Student: The target is an addiction module antitoxin from Gammaproteobacteria. Its site mixes oily side chains with charged ones, so an antibody must cover the first without stranding the second away from water or a partner.

The target sequence is: MNINFTDEFRQHVRRLGRRYRSIRGDLTSLLEQLEAGETPGDQIQGTGYTVYKARVKNSDARRGKTGGYRVIYYIQTESSVTLLAMYSKSDQADIGVEAVRRILGHHLERN

The starting antibody Fv, numbered sequentially along each chain, is: VH: QVQLQQSGTELVMPGASVKMSCKASGYTSKNRFMHWVKQRPGQGLEWIGSIFPSIGVESHNEKFKGKATLTVDESSSTAYMQLSSLTSEDSAVYFCSRVEGGHAGMDYWGQGTSVTVSS VL: DIVLTQSPAILSVSPGERVSFSCRASQNVGDRLHWYQQRTNESPRLIIKYANQLASGIPSRFSGSGSGTDFTLSINSVESEDIADYYCQQMYSPPKTFGGGTKLELK

This is the structural model for those sequences.
């Protein structure tokens, strides 16, 4: 399973990475699961695509904080997935379907 | 067939640095983790770390933090490992390896790069 | 770190005998345990994946069993080409540790 990243996802990782130094290490498990062909997380309905929201542990989160990170990705082809967005649950409510559609639309126009 | 071709033997002085390469060729080699493994003469295998191209996702054995630096050139499908501040403990064969999937066994191995740190 | 303890360090057997290699993990690794063969001056070769699955091109005399913490590699009729070092490795979590190895010798 090949893994691709949108420019938006890359920007999210850079932004969060200024605050959370271990973010790239925290992504390792998710990338390993995706590389193995697993589809972690809950499916988001209503986008027209097979989209998942995965939970990723935030190892830099202080004791007493909850939620960790969320990563949005979609099954692009039989052999590829694309990571669309990443956010900290402590900073933001869960992403809605319309926001996911916007990110997907922007990504698809650039292809 | 996927093939991993490693750079040649290195004879180096203590305190120096060395940078070795692992070029992947064959089908679908870009968007995958590359793993590195150390083997000292007559000894067992030691996992050094892994790197995923393009996003800078790395995982390191704590033992090699500060010793080994992993990089990737995506355009040439070549991974690199640099060893710094070399000592006799670093004299070993270094393998690159790939897995079919993230928890899978290492089914593709380079031929190894031998590093000898002379006194 | 997950520690893998292989025993014994050396196995000496006669040709045609059955041999078993032990690997014990300090934590539950599920089925994310793999076995490698390494002959003198060669790269390691994957022989058993996911505890009990035969890797491509590996003779059927090799088999694996176990899950969680206790794993076994077996050769049901040892041949001279099987003289090698054998390593287990967990791929469950980083660091992706190897066992210390078991050397197989023929008498």
């Amino acid at each position: 399973m090949n893994i691709n990243f949108t420019d938006e996802f890359r920007q999210h990782v850079r932004r969060l990475g200024r605050r959370y130094r271990s973010i790239r290490g925290d992504l390792t498990s998710l990338l390993e699961q995706l590389e193995a062909g697993e589809t972690p997380g809950d499916q988001i309905q209503g986008t027209g695509y097979t989209v998942y929201k995965a939970r990723v542990k935030n190892s830099d989160a202080r004791r007493g904080k909850t939620g960790g990170y969320r990563v949005i990705y979609y099954i692009q082809t039989e052999s590829s997935v694309t990571l669309l967005a990443m956010y900290s649950k402590s900073d933001q409510a869960d992403i809605g379907v319309e926001a996911v559609r916007r990110i997907l639309g922007h990504h698809l126009e650039r292809n | 067939q996927v093939q991993l071709q490693q750079s040649g033997t290195e004879l180096v002085m203590p305190g120096a640095s060395v940078k070795m390469s692992c070029k992947a060729s064959g089908y679908t080699s870009k968007n995958r983790f590359m793993h590195w493994v150390k083997q000292r003469p007559g000894q067992g295998l030691e996992w050094i770390g892994s790197i995923f191209p393009s996003i800078g996702v790395e995982s390191h054995n704590e033992k090699f933090k500060g010793k080994a630096t992993l990089t990737v050139d995506e355009s040439s499908s070549t991974a690199y490992m640099q060893l710094s501040s070399l000592t006799s403990e670093d004299s070993a064969v270094y393998f690159c390896s790939r897995v079919e999937g993230g928890h899978a066994g290492m089914d593709y191995w380079g031929q190894g790069t031998s590093v000898t740190v002379s006194s | 770190d997950i520690v893998l303890t292989q025993s014994p360090a050396i196995l000496s057997v006669s040709p045609g005998e059955r041999v078993s290699f032990s690997c014990r993990a300090s934590q539950n690794v599920g089925d994310r345990l793999h076995w490698y063969q390494q002959r003198t001056n060669e790269s390691p070769r994957l022989i058993i994946k996911y505890a009990n699955q035969l890797a491509s091109g590996i003779p059927s005399r090799f088999s694996g069993s176990g899950s969680g913490t206790d794993f076994t590699l077996s050769i049901n009729s040892v041949e001279s080409e099987d003289i090698a070092d054998y390593y287990c490795q967990q791929m469950y979590s980083p660091p992706k540790t190897f066992g210390g190895g078991t050397k197989l010798e023929l008498k």

How do the two meet?

Tutor: All structures and binding changes here are computed predictions, unconfirmed by measurement. In CDR-H2, heavy Phe52, Ile55 and Val57 cover a patch including target Ile3, Phe5, Phe9, Leu27 and Leu31. In CDR-H1, heavy Asn31 meets the target's first strand, while heavy Arg32 and Phe33 lie against a helix. Light Arg32 and Lys96 form salt bridges with target Glu38 and Glu32, respectively.

Student: Would heavy G102L hurt how this binder sticks to the target?

Tutor: No, it is predicted to help. In CDR-H3, heavy Gly102 makes backbone hydrogen bonds to target Glu32 and Glu35, which leucine trades for packing against target Met1. Heavy Phe33 gains contact with target Glu35, and heavy His103 bonds backbone to backbone with target Ala36, though heavy Val57 loses target Leu27. The gains apparently outweigh the losses, and this becomes the template, the design that further mutations build on.

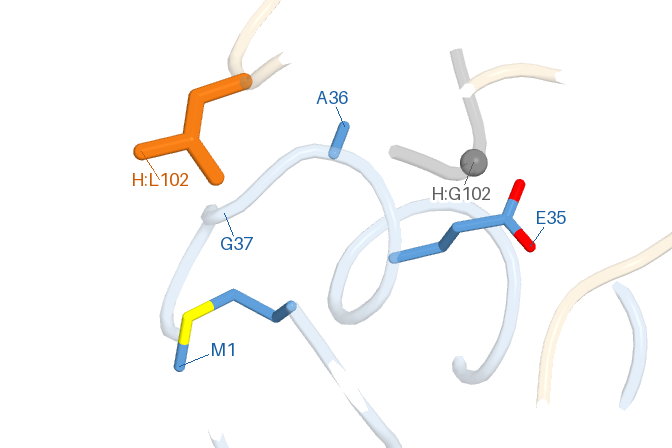
Heavy G102L, with the old residue in gray overlaid on the new pose, the new side chain in orange, and target Met1, Glu35 and Ala36 in blue. In every panel, a dashed line is a polar contact in that particular model; the discussion ignores those that don't recur across predictions.

Student: Is heavy F52L/I55D bad news for binding?

Tutor: Yes, very bad news in the prediction. Heavy Phe52 rests on target Ile3, Phe5 and Leu31, and heavy Ile55 also covers that Phe5. The variant has no reliable pose. Removing a ring and placing a charge beside an oily patch could both cost, but this trial cannot separate them.

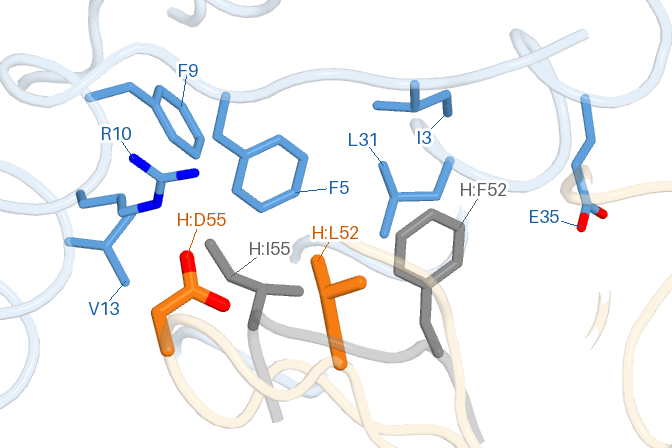
Heavy F52L/I55D beside target Ile3, Phe5, Phe9 and Leu31.

Student: Choose one label for heavy S29A/R32I: beneficial, detrimental or neutral.

Tutor: Detrimental, by a large predicted margin. Heavy Ser29 has no steady contact, whereas heavy Arg32 lies against target Met1 and Glu35. The variant cannot be placed confidently. Losing a long, positive side chain beside an acid is a plausible cause, though the serine may matter too.

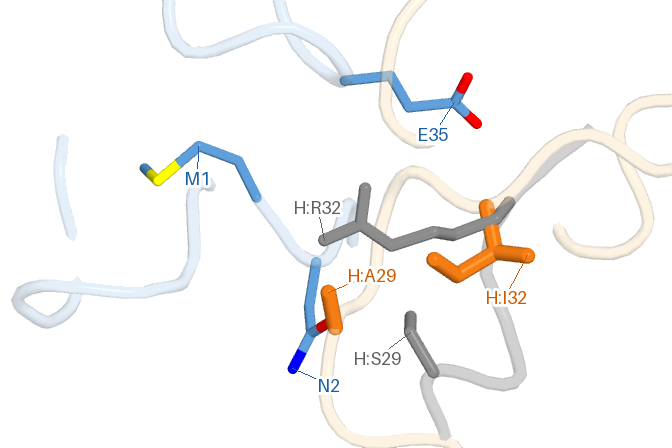
Heavy S29A/R32I overlaid on the template's pose, with target Met1, Asn2 and Glu35.

Student: What verdict would you give heavy G101E?

Tutor: Unfavourable; predicted binding falls sharply. Neither residue at this CDR-H3 position steadily touches the target, and the only contact lost is between heavy Arg32 and target Met1. That hardly explains the drop. Perhaps the loop needs glycine's flexibility or tolerates the charge poorly.

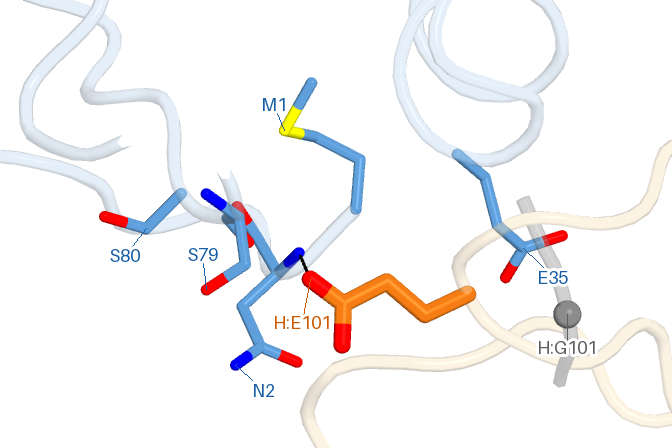
Heavy G101E, with the old binder overlaid on the new pose, near target Met1, Asn2 and Glu35.

Student: True or false: heavy V57T strengthens binding.

Tutor: False; predicted binding is essentially unchanged. Threonine is shaped like valine and keeps the packing against target Arg24, Thr28 and Leu31. It adds a hydrogen bond to that arginine's backbone, which may only repay the cost of taking a hydroxyl out of water. Heavy Arg32 again loses target Met1, so that loss alone need not be serious. The template keeps valine.

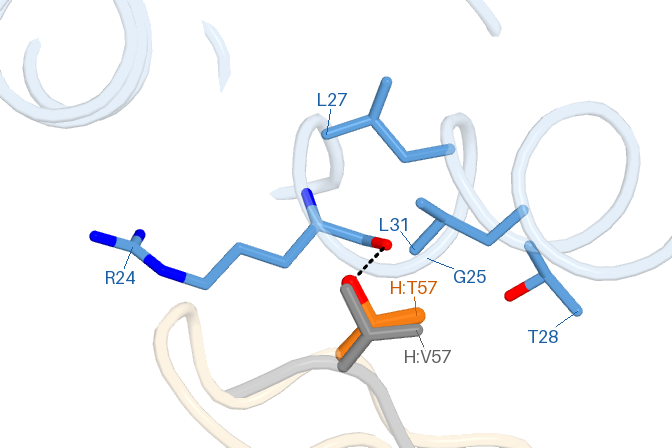
Heavy V57T with target Arg24, Leu27, Thr28 and Leu31.

Student: Would heavy F52I hurt binding?

Tutor: Yes, it's predicted to hurt badly, and no trustworthy pose emerges. Isoleucine is still hydrophobic, but smaller and branched. This suggests that target Ile3, Phe5 and Leu31 need the reach and flat face of the ring.

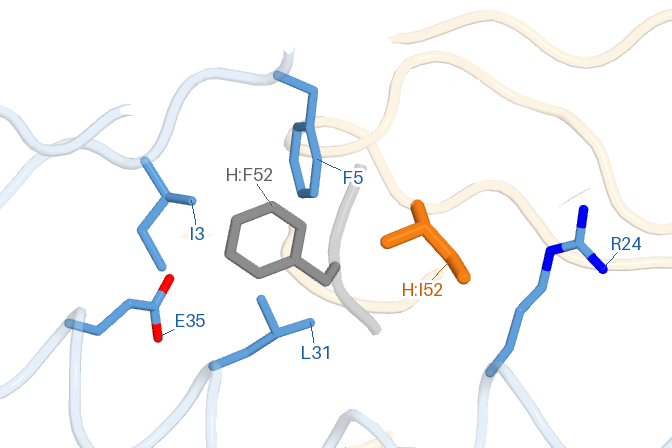
Heavy F52I among target Ile3, Phe5 and Leu31.

Student: Is heavy R32H bad news?

Tutor: Yes, computed binding is far weaker, and the pose is uncertain. Histidine is shorter than arginine and mostly uncharged, so it probably cannot both reach target Met1 and complement target Glu35.

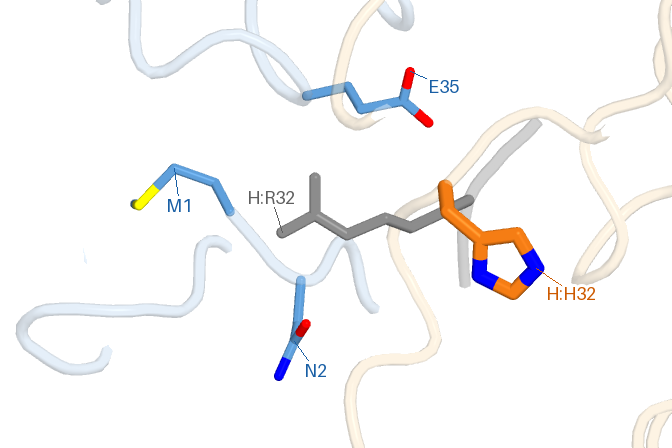
Heavy R32H overlaid on the template's pose, with target Met1, Asn2 and Glu35.

Student: Is heavy G56M beneficial, detrimental or neutral?

Tutor: Neutral, as modelled. This CDR-H2 glycine only grazes target Arg24, and methionine does no more, so its extra bulk seems to find nothing to cover. Heavy Arg32 also slips off target Met1. The template keeps glycine.

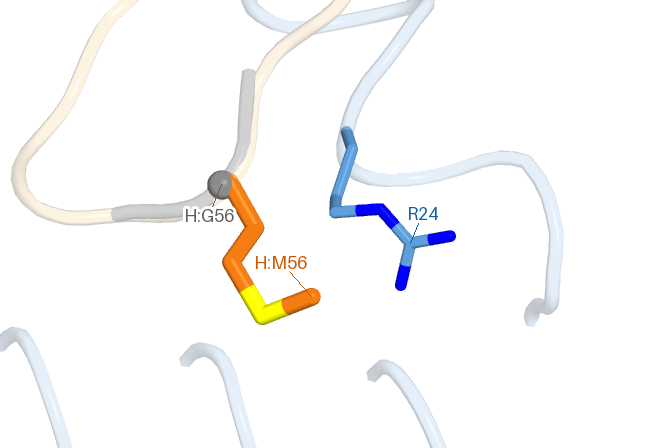
Heavy G56M beside target Arg24.

Student: What is your verdict on heavy R32H/F52H/I55S?

Tutor: Unfavourable; expected binding drops steeply, with no dependable pose. Heavy R32H is already very damaging alone. The other mutations put polar groups where heavy Phe52 and Ile55 cover target Phe5, which seems a poor match, but their share is unknown.

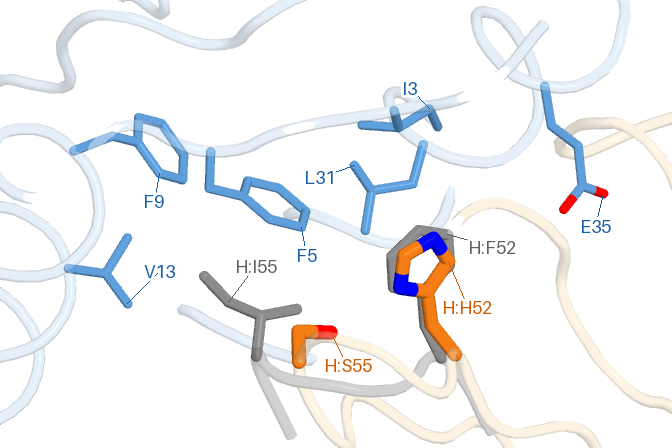
Heavy F52H/I55S overlaid on the template's pose, with target Ile3, Phe5, Phe9 and Leu31.

Student: True or false: heavy F52Y strengthens binding.

Tutor: False; predicted binding gets weaker, though less drastically than with isoleucine. Tyrosine keeps the ring's contacts with target Ile3, Phe5 and Leu31, so lost contacts don't explain it. Its hydroxyl may be crowded or poorly hydrated there.

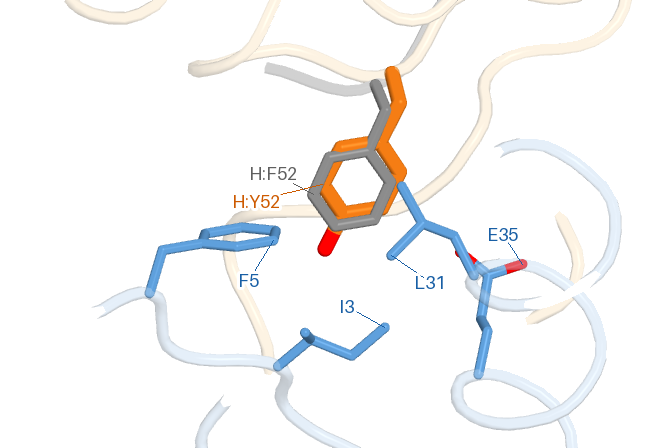
Heavy F52Y with target Ile3, Phe5, Leu31 and Glu35.

Student: Would heavy S29V/F52V/L102V hurt binding?

Tutor: Yes, it's predicted to hurt greatly, and the new contacts cannot be read with confidence. Heavy Ser29 has no steady contact to lose, but valine shortens heavy Leu102, which reaches target Met1, and removes the heavy Phe52 ring. Given heavy F52I, I suspect the ring, though this trial does not isolate it.

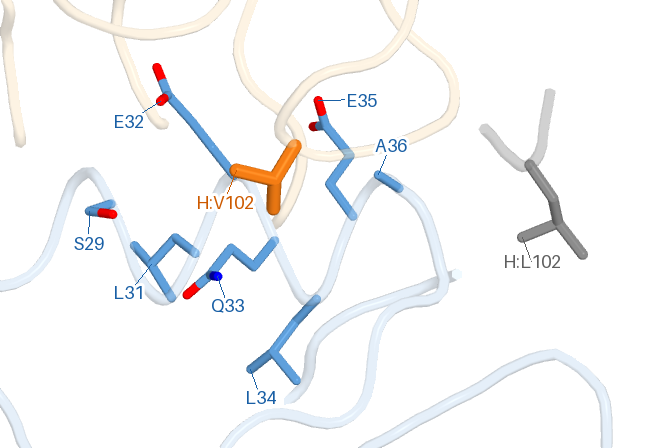
Heavy L102V overlaid on the template's pose, with target Glu32, Glu35 and Ala36.

Student: Which label fits heavy V99A: beneficial, detrimental or neutral?

Tutor: Detrimental, and strongly so in the prediction. Heavy Val99 in CDR-H3 only brushes target Glu35, yet alanine leaves no convincing pose. Direct contact doesn't account for that; valine may support the shape of the loop.

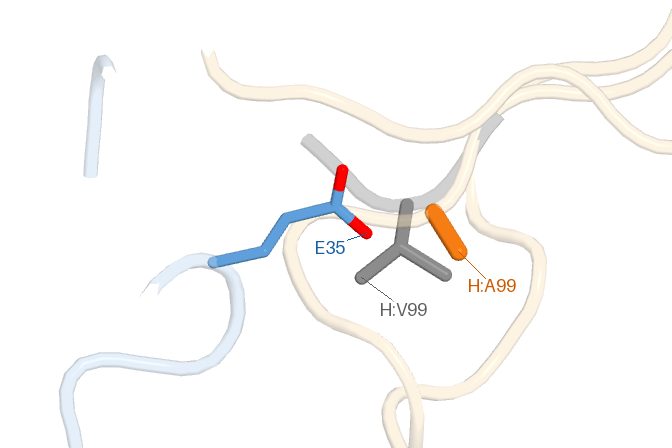
Heavy V99A overlaid on the template's pose, with target Glu35.

Student: What verdict would you give heavy N31S/S54G?

Tutor: Favourable; predicted binding goes up. Heavy Asn31 touches target Ile3 and hydrogen-bonds to target Asn4. Serine instead sits against target Asn2 and bonds backbone to backbone with target Ile3, perhaps because a smaller side chain lets the loop approach the strand. Heavy position 54 bonds to target Arg10 through its own backbone, so glycine keeps that link, and heavy Ile55 gains target Val13. Neither mutation can take sole credit, and both enter the template.

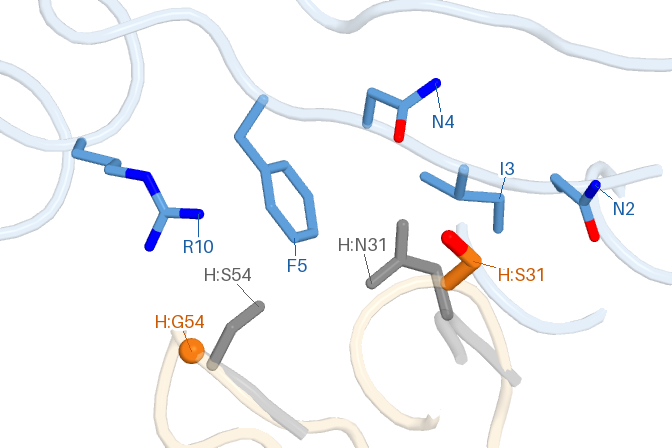
Heavy N31S/S54G with target Asn2, Ile3, Asn4 and Arg10.

Student: True or false: heavy G56I strengthens binding.

Tutor: False; modelled binding gets weaker. Isoleucine, like glycine, scarcely meets target Arg24, while heavy Gly54 loses its bond to target Arg10 and heavy Ile55 loses target Val13. Methionine is tolerated on the earlier template, so branching near the backbone may distort the turn, or the turn may now be less forgiving.

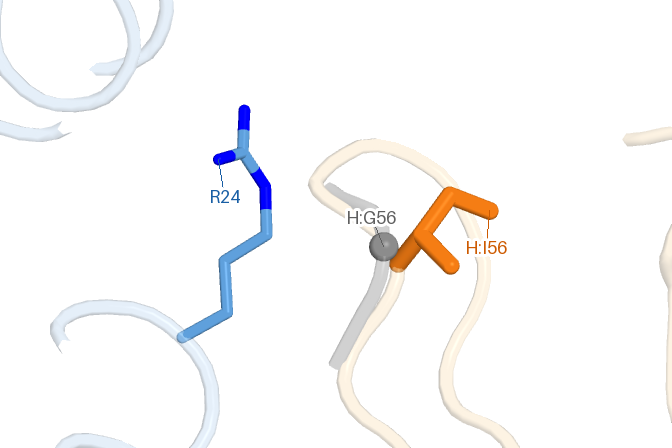
Heavy G56I beside target Arg24.

Student: Would heavy R32H hurt binding on this template?

Tutor: Yes, it's again predicted to hurt severely. Heavy Arg32 now hydrogen-bonds to target Asn2 as well as lying against target Met1 and Glu35. Histidine gives no reliable pose on either template, which strengthens the case for arginine's length and charge.

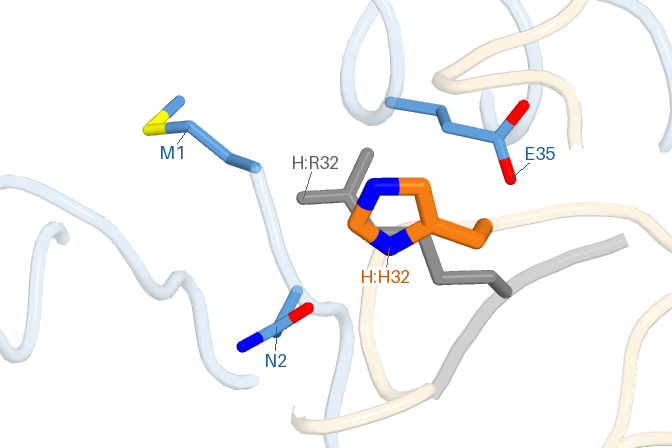
Heavy R32H overlaid on the template's pose, near target Met1, Asn2 and Glu35.

Student: Is heavy I55T/V99E with light Y50L bad news?

Tutor: Yes, predicted binding is much worse, and the pose is unresolved. Threonine brings a hydroxyl to where heavy Ile55 covers target Phe5, Phe9, Arg10 and Val13. Heavy Glu99 could repel target Glu35, and light Tyr50 in CDR-L2, which skims target Ala36 and Glu38, loses its ring. Any of these could contribute.

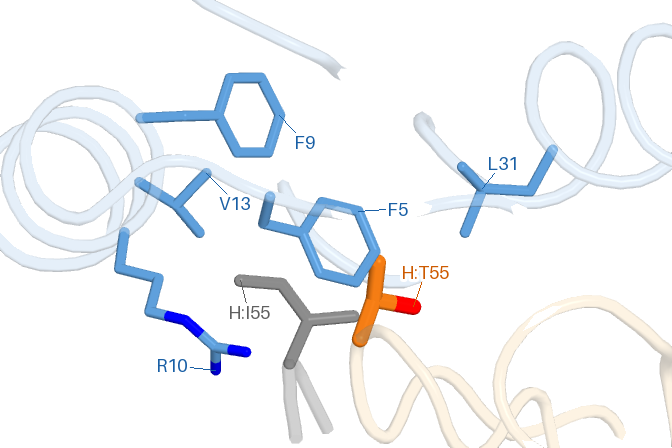
Heavy I55T overlaid on the template's pose, with target Phe5, Phe9, Arg10 and Val13.

Student: Choose one label for heavy K30T/I55L/L102G: beneficial, detrimental or neutral.

Tutor: Beneficial, as predicted. Heavy Leu55 stays hydrophobic, keeping target Phe5, Phe9 and Arg10 and the backbone bond to target Arg24, though losing target Val13. Restoring heavy Gly102 exchanges packing against target Met1 for a backbone bond to target Glu35. Heavy Thr30, like the lysine, only grazes target Ile3. Elsewhere, heavy Glu58 gains a backbone bond to target Thr28, and heavy His103 loses its bond to target Ala36. The contributions cannot be separated, and all three mutations join the template.

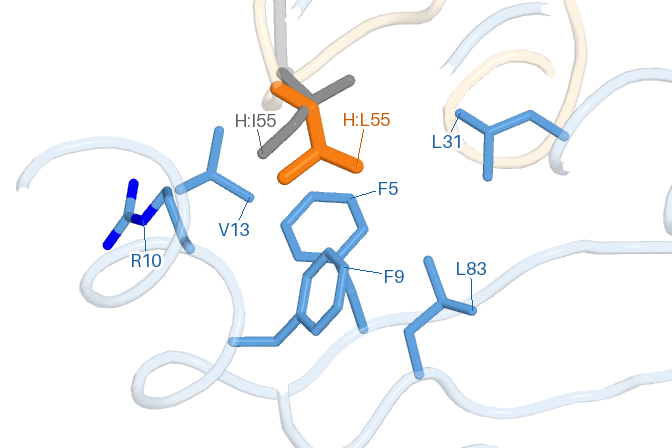
Heavy I55L with target Phe5, Phe9, Arg10 and Val13.

Student: Which design is best overall?

Tutor: That one, which is predicted to bind far better than the start. It carries heavy K30T/N31S/S54G/I55L, with heavy position 102 back at glycine and the light chain unchanged.

Its sequence is: VH: QVQLQQSGTELVMPGASVKMSCKASGYTSTSRFMHWVKQRPGQGLEWIGSIFPGLGVESHNEKFKGKATLTVDESSSTAYMQLSSLTSEDSAVYFCSRVEGGHAGMDYWGQGTSVTVSS VL: DIVLTQSPAILSVSPGERVSFSCRASQNVGDRLHWYQQRTNESPRLIIKYANQLASGIPSRFSGSGSGTDFTLSINSVESEDIADYYCQQMYSPPKTFGGGTKLELK

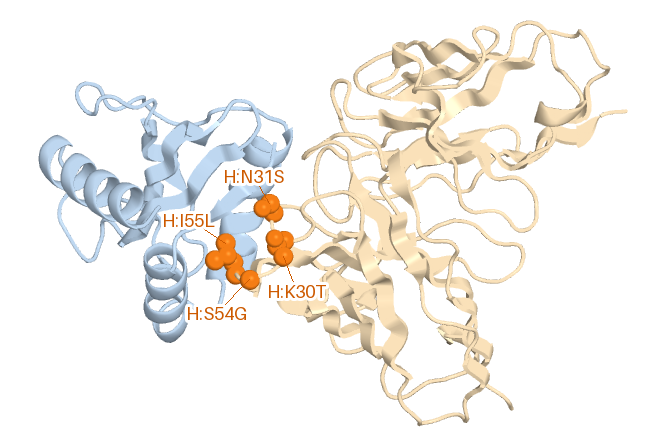
The whole final complex, with the target in pale blue, the binder in pale orange and side chains that differ from the start as orange spheres.

Student: What does this target want from a binder?

Tutor: The predictions favor a closely fitted hydrophobic centre. That means phenylalanine at heavy 52 against target Ile3, Phe5 and Leu31, and leucine or isoleucine at heavy 55 against target Phe5 and Phe9. Heavy Phe33 and either valine or threonine at heavy 57 cover target Thr28 and Leu31.

Around that centre, they favor arginine at heavy 32 beside target Glu35 and, taken as a pair, small residues at heavy 31 and 54 whose backbones make hydrogen bonds. Heavy 102 can be glycine or leucine, depending on context. Light Arg32 and Lys96 keep their salt bridges to target Glu38 and Glu32, although no trial tests them.

The predictions argue against replacing heavy Phe52 or Arg32 and, less certainly, against polar residues at heavy 55, which appear only alongside other mutations. They also disfavor heavy V99A, G101E and G56I: these positions hardly touch the target, but may shape the loops that do.